# Shaping a nanobody against the protease inhibitor Inh

Tryptophan, the largest amino acid, recurs across one patch of Inh, a protease inhibitor from Geothermobacter hydrogeniphilus and the target of this nanobody. Every structure and outcome here comes from computation, and none is a laboratory measurement.

Target sequence: MRRPNHERGVARLLILLLLCATTVRAEEIPLGLTDLPRLAGQWQGDLTSCDQQDCVRWETGLRLNLEPGPPPTGRWHSESYRADWQSEMRFSGGKLLLRYRDLEIPFTLHRADDGHLRLEGSYRGHWLWFPRVNHIRLDKLPAGKNAP

Starting nanobody: QVQLVESGGGSVQAGGSLRLSCAASGRTSDFFATAWFRQAPGKERENVAVINRVGDRTYYAESVKGRFTISRDNAKNTVYLQMNSLKPEDTAVYYCAAMRSPLGDPSDPRTYDYWGQGTQVTVSS

Numbering runs sequentially along each chain, without an antibody scheme. Each candidate carries swaps in the binder and is compared with the template, the best design so far. The first template has no reliably modelled position on the target.

## 1. Positions 30 and 31

What's the predicted binding outcome of p.Asp30Ser + p.Phe31Met? No meaningful shift. CDR1 gives up a negative charge and an aromatic ring, but neither version docks convincingly. The template stays.

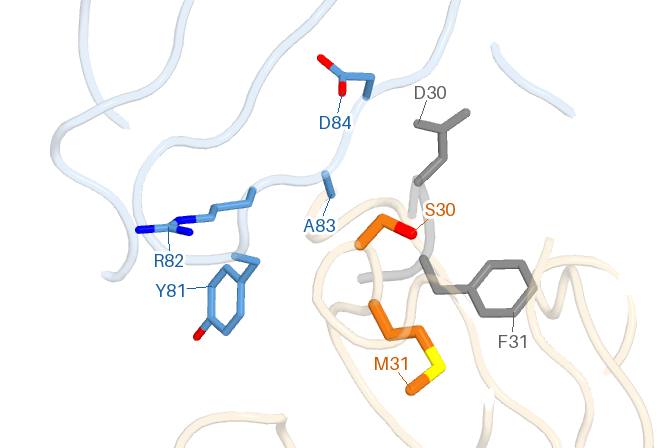
The p.Asp30Ser + p.Phe31Met swaps, with old side chains gray, new ones orange and target Tyr81, Arg82, Ala83 and Asp84 blue. In every panel, a dashed line is a polar contact in that particular model; the text counts only contacts that most of the models share.

## 2. Positions 32 and 113

How would p.Phe32Leu + p.Asp113Phe change the modelled interaction? It would weaken it. CDR1 loses a ring, while CDR3 trades an acid for one. With no dependable pose, contacts cannot explain the decline, and both swaps are dropped.

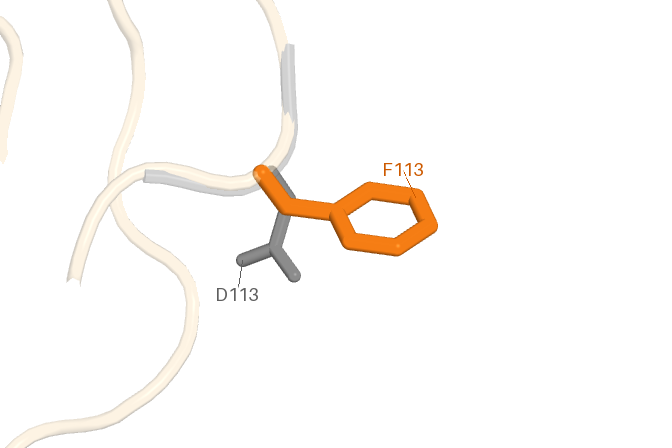
The p.Asp113Phe swap, old binder overlaid on the new pose, with no target residue close enough to draw.

## 3. Position 102

True or false: p.Pro102Lys strengthens predicted binding. False; it gets weaker. Replacing proline with flexible, charged lysine may loosen CDR3, though no reliable pose supports that inference. Proline stays.

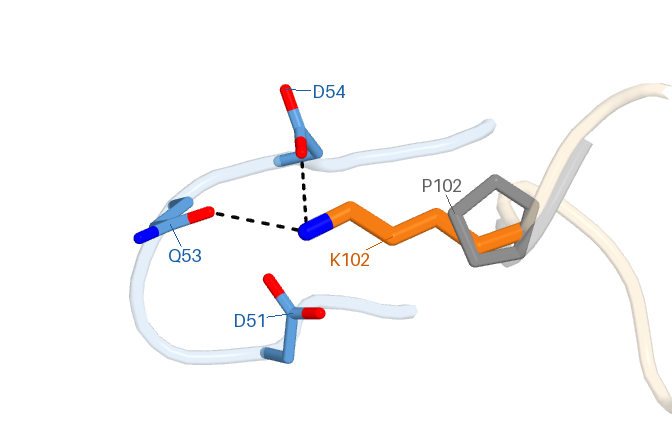
The p.Pro102Lys swap near target Asp51, Gln53 and Asp54, old binder overlaid on the new pose.

## 4. Position 31

What does p.Phe31Leu do to predicted binding? Very little. Like methionine earlier, leucine keeps this CDR1 position hydrophobic and leaves the docking unresolved. The template is unchanged.

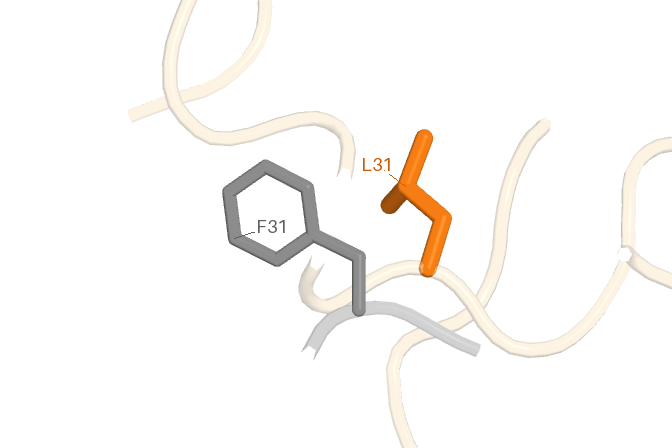
The p.Phe31Leu swap, with no target residue close enough to draw.

## 5. Positions 101 and 102

How would p.Ser101Asp + p.Pro102Lys affect the computed interaction? It would weaken it. Opposite charges now sit side by side in CDR3, still without a trustworthy pose. Lysine also fares worse alone, so aspartate's share is unclear. Neither is kept.

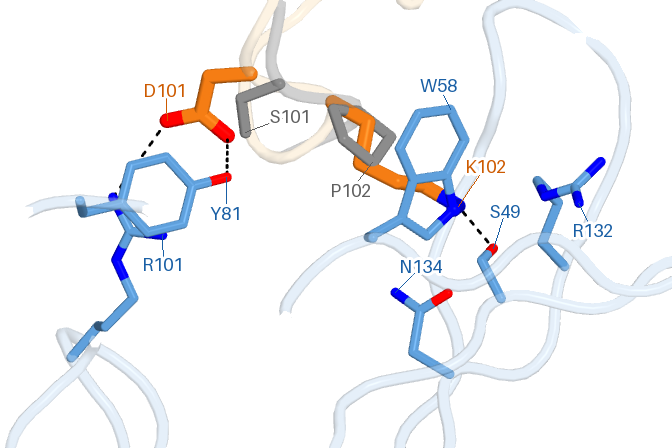
The p.Ser101Asp + p.Pro102Lys swaps near target Trp58, Tyr81, Arg101 and Arg132, old binder overlaid on the new pose.

## 6. Position 53

True or false: p.Arg53Ile improves modelled binding. False; it is essentially unchanged. Exchanging a CDR2 positive charge for a branched hydrocarbon leaves the binder's placement uncertain, and the template stands.

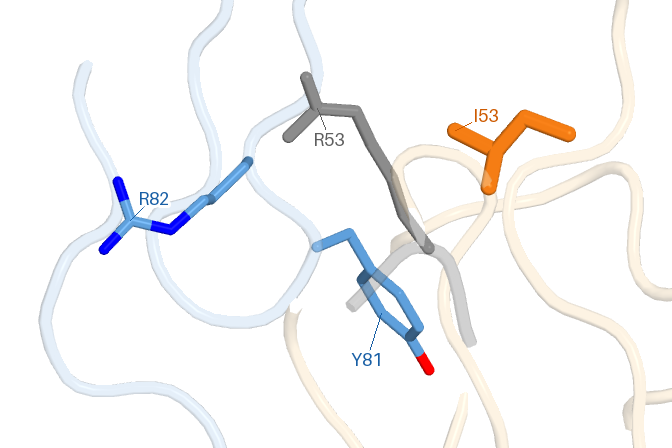
The p.Arg53Ile swap near target Tyr81 and Arg82.

## 7. Positions 32 and 103

What's the expected binding outcome of p.Phe32Leu + p.Leu103Arg? A reduction. CDR1 loses a ring and CDR3 gains a charge, but no credible pose shows which matters. Both are discarded.

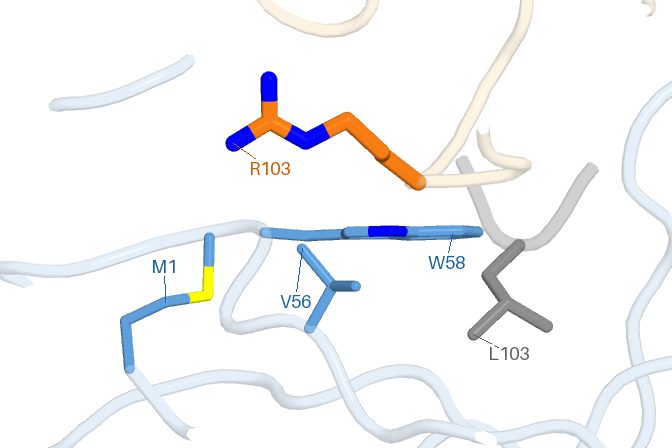
The p.Leu103Arg swap near target Met1, Val56 and Trp58, old binder overlaid on the new pose.

## 8. Position 52

How would p.Asn52Ile change the predicted interaction? It would strengthen it greatly. The binder now settles into a defined pose, with Ile52 in CDR2 resting against Tyr81 on a target loop. A nonpolar side chain plausibly suits that ring better than asparagine's polar amide. This candidate becomes the template.

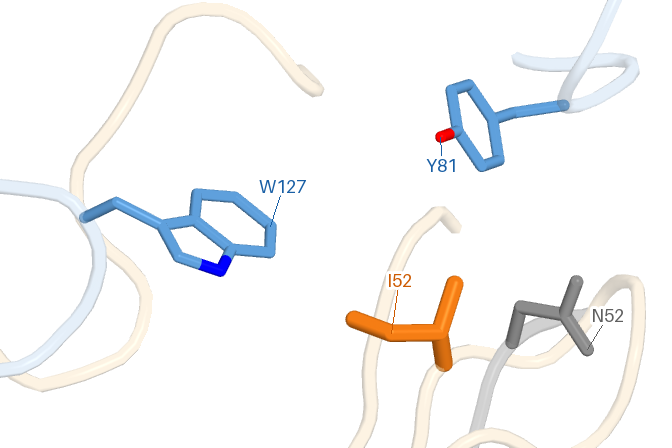
The p.Asn52Ile swap with target Tyr81 and Trp127.

## 9. Position 100

True or false: p.Arg100Asn strengthens computed binding. False; it stays about level. Arginine and asparagine at this CDR3 position both only graze target Ala83, Asp84, Trp85 and Tyr100, which may be why the charge matters little in this pose. Arginine is retained.

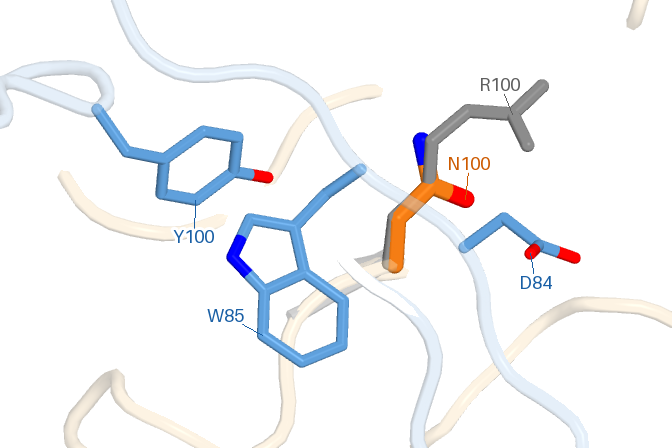
The p.Arg100Asn swap with target Asp84, Trp85 and Tyr100.

## 10. Position 103

What's the predicted result of p.Leu103Lys? A large reduction in binding. The template's Leu103, in CDR3, lies against target Trp85 and Ile136, while its backbone hydrogen-bonds to target Tyr123. With lysine, the model no longer places the binder reliably. Burying a charge among these hydrophobic strand residues is probably costly, and leucine stays.

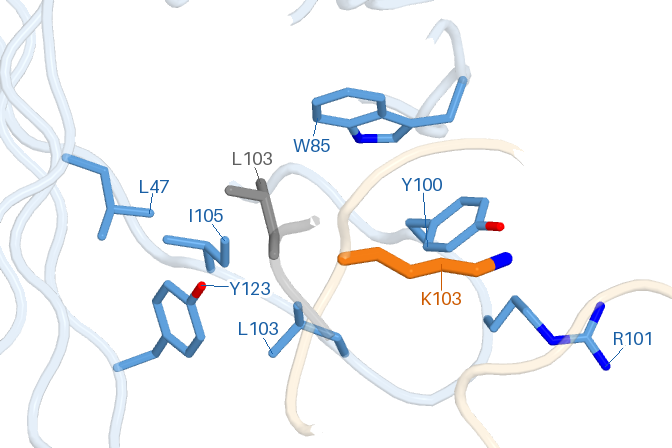
The p.Leu103Lys swap among target Leu47, Trp85, Tyr100 and Tyr123, variant overlaid on the earlier pose.

## 11. Positions 53 and 101

How would p.Arg53Gly + p.Ser101Ile alter the modelled interaction? They would strengthen it. Binder Arg53 hydrogen-bonds to the backbone of target Tyr81 and Arg82, but brings its positive charge close to that arginine's. Glycine merely brushes Tyr81. In CDR3, Ile101 gives up serine's hydrogen bond to target Trp85 while still pressing on target Trp85 and Tyr100.

The pose shifts too. Binder Asp30 leaves the similarly charged target Asp84 and forms a salt bridge with target Arg82, which binder Arg27 also approaches. Binder Ile52 parts from target Tyr81, and binder Leu103 loses its backbone bond to target Tyr123. Better charge pairing and a more hydrophobic contact could both help, but neither swap can be credited alone. Both enter the template.

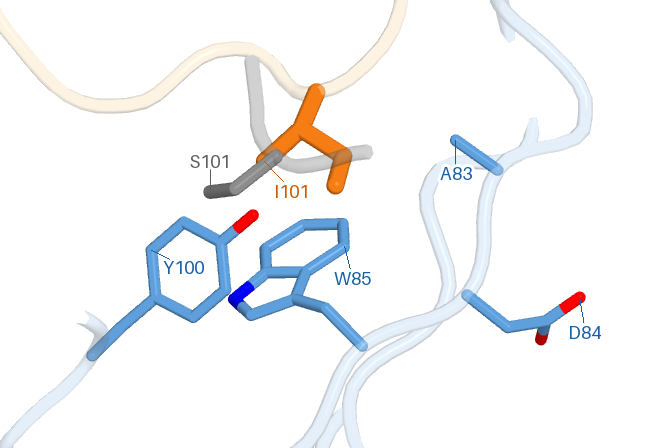
The p.Ser101Ile swap with target Ala83, Asp84, Trp85 and Tyr100.

## 12. Position 27

True or false: p.Arg27Glu improves predicted binding. False; it hardly moves. Arg27 in CDR1 leans on target Arg82 despite their like charges, and glutamate finds no lasting partner. Other contacts reshuffle: binder Tyr59 gains target Trp129, while binder Arg100 loses a hydrogen bond to the backbone of target Arg82. Gains and losses may cancel, and the template stays.

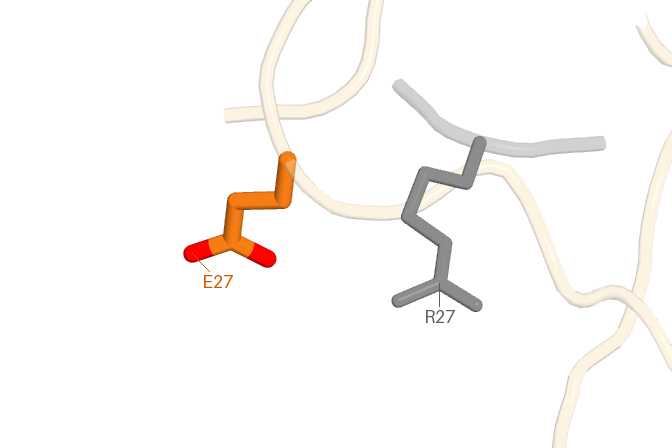
The p.Arg27Glu swap, old binder overlaid on the new pose, with no target residue close enough to draw.

## 13. Position 99

What's the computed binding outcome of p.Met99Tyr? An improvement. Neither side chain at this CDR3 position touches the target consistently, so contacts do not explain the gain. Tyrosine might support the loop's shape. It is carried forward.

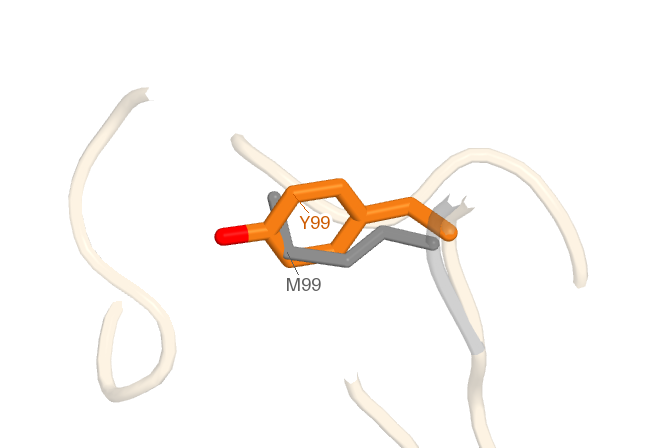
The p.Met99Tyr swap, with no target residue close enough to draw.

## 14. Positions 59 and 106

How would p.Tyr59Arg + p.Pro106Tyr change the expected interaction? They would weaken it. Tyr59 in CDR2 rests on target Leu128 and Trp129. Arginine instead meets target Trp127, Leu128 and Phe130, placing its charge near the positive target Arg132. In CDR3, Tyr106 touches target Trp58 as proline does, but binder Pro102 loses target Ser78 and Tyr81. Repulsion or a reshaped CDR3 could be responsible, and both swaps are dropped.

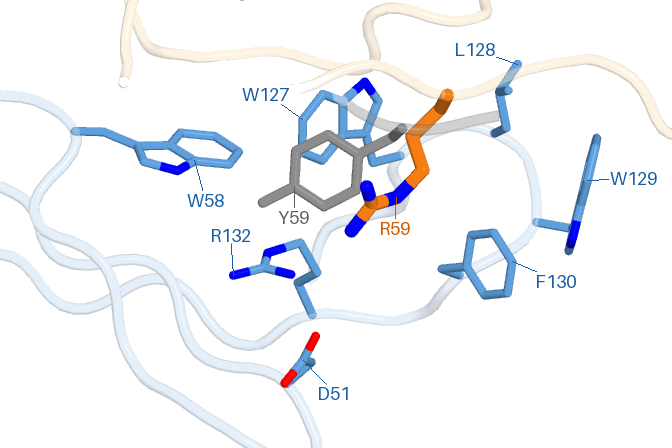
The p.Tyr59Arg swap with target Trp127, Leu128, Trp129, Phe130 and Arg132.

## 15. Positions 101 and 104

True or false: p.Ile101Trp + p.Gly104Asn strengthens modelled binding. False; it gets much weaker. The template's Ile101 fits against target Trp85 and Tyr100, and its Gly104 backbone hydrogen-bonds to target Tyr123. The candidate has no dependable pose. Both swaps add bulk to CDR3, so either might crowd the interface. Neither is kept.

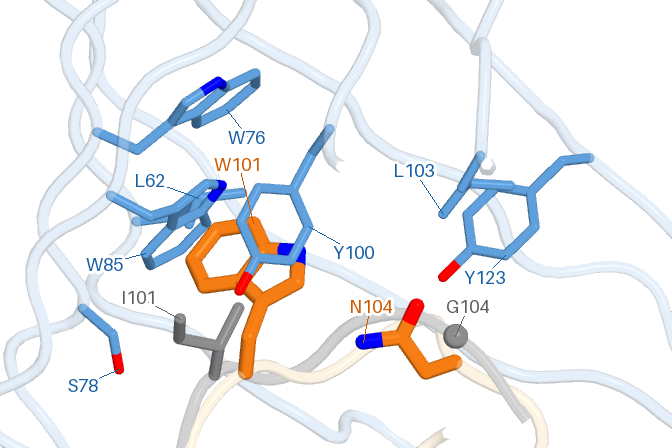
The p.Ile101Trp + p.Gly104Asn swaps among target Trp85, Tyr100 and Tyr123, variant overlaid on the earlier pose.

## 16. Positions 32 and 104

What does p.Phe32Leu + p.Gly104Thr do to predicted binding? It reduces it sharply. The template's Phe32, in CDR1, contacts target Trp58 and Tyr81, but the candidate cannot be placed reliably. Leucine may cover those rings less well, and threonine may disturb the backbone that lets binder Gly104 bond to target Tyr123. The effects cannot be separated, and the template stands.

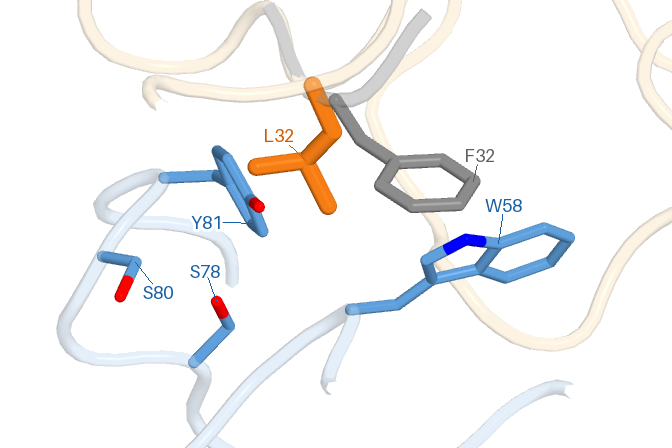
The p.Phe32Leu swap with target Trp58, Ser78, Ser80 and Tyr81, variant overlaid on the earlier pose.

## 17. Positions 59 and 102

How would p.Tyr59Ile + p.Pro102Thr affect the computed interaction? They would weaken it greatly. Binder position 59 trades target Leu128 and Trp129 for Trp127. Binder Pro102 nestles against target Ser78, Tyr81 and Trp85, whereas threonine touches target Glu59 and Tyr81. Binder Arg100 also loses its hydrogen bonds to the target backbone. New contacts, including a salt bridge from binder Arg110 to target Asp102, apparently fail to compensate. Both swaps are discarded.

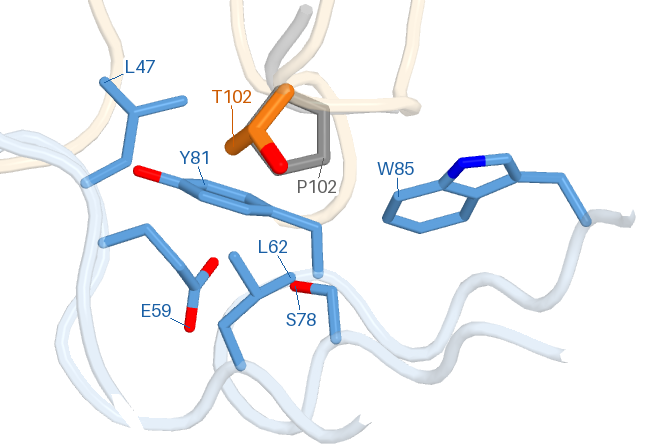
The p.Pro102Thr swap with target Glu59, Ser78, Tyr81 and Trp85.

## 18. Positions 29 and 54

True or false: p.Ser29Trp + p.Val54Tyr improves predicted binding. False; it gets weaker. Ser29 in CDR1 skims target Ser80 and Tyr81, while tryptophan holds no stable contact. In CDR2, position 54 exchanges valine's packing on target Tyr81 for a hydrogen bond to the backbone of target Ser80. That may be a poor trade, though neither swap is tested alone. The template stays.

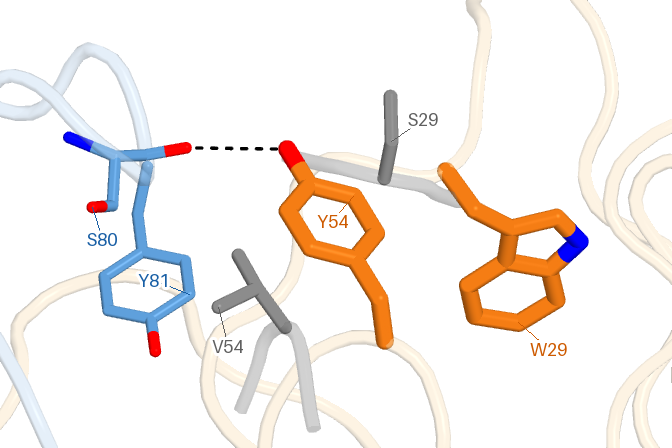
The p.Ser29Trp + p.Val54Tyr swaps with target Ser80 and Tyr81.

## What this target wants from a binder

The best design carries p.Asn52Ile + p.Arg53Gly + p.Met99Tyr + p.Ser101Ile. It has a confidently modelled interface and is predicted to bind far better than the start.

Final nanobody: QVQLVESGGGSVQAGGSLRLSCAASGRTSDFFATAWFRQAPGKERENVAVIIGVGDRTYYAESVKGRFTISRDNAKNTVYLQMNSLKPEDTAVYYCAAYRIPLGDPSDPRTYDYWGQGTQVTVSS

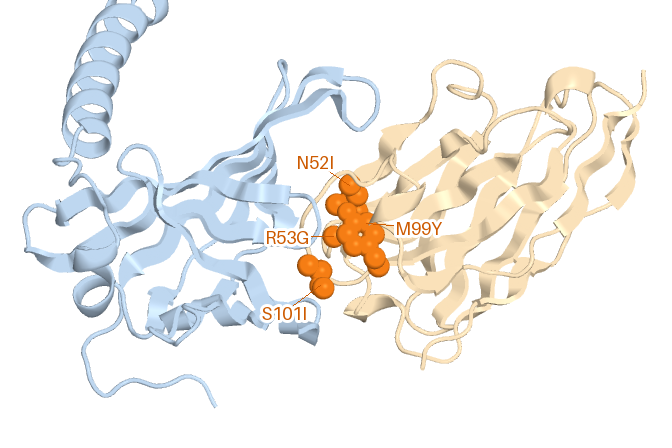
The final complex, with the target pale blue, the binder pale orange and side chains that differ from the start as orange spheres.

The predictions favor hydrophobic side chains against the target's aromatic rings. Binder Ile52 ends up on target Trp58 and Leu128, with binder Phe32 and Val54 on target Tyr81 and binder Tyr59 on target Leu128 and Trp129. In CDR3, Ile101, Pro102 and Leu103 gather around target Trp85, and tiny Gly104 offers its backbone to target Tyr123. Tyrosine is preferred to methionine at binder position 99 despite making no steady contact.

Opposite charges complete the modelled interface: binder Asp30, Arg57 and Asp113 pair with target Arg82, Asp54 and Arg101, respectively.

The predictions argue most clearly against lysine at binder position 103. Evidence from paired swaps, which is less certain, discourages adding bulk at binder positions 101 and 104, replacing binder Phe32, Tyr59 or Pro102, and putting large rings at binder positions 29 and 54.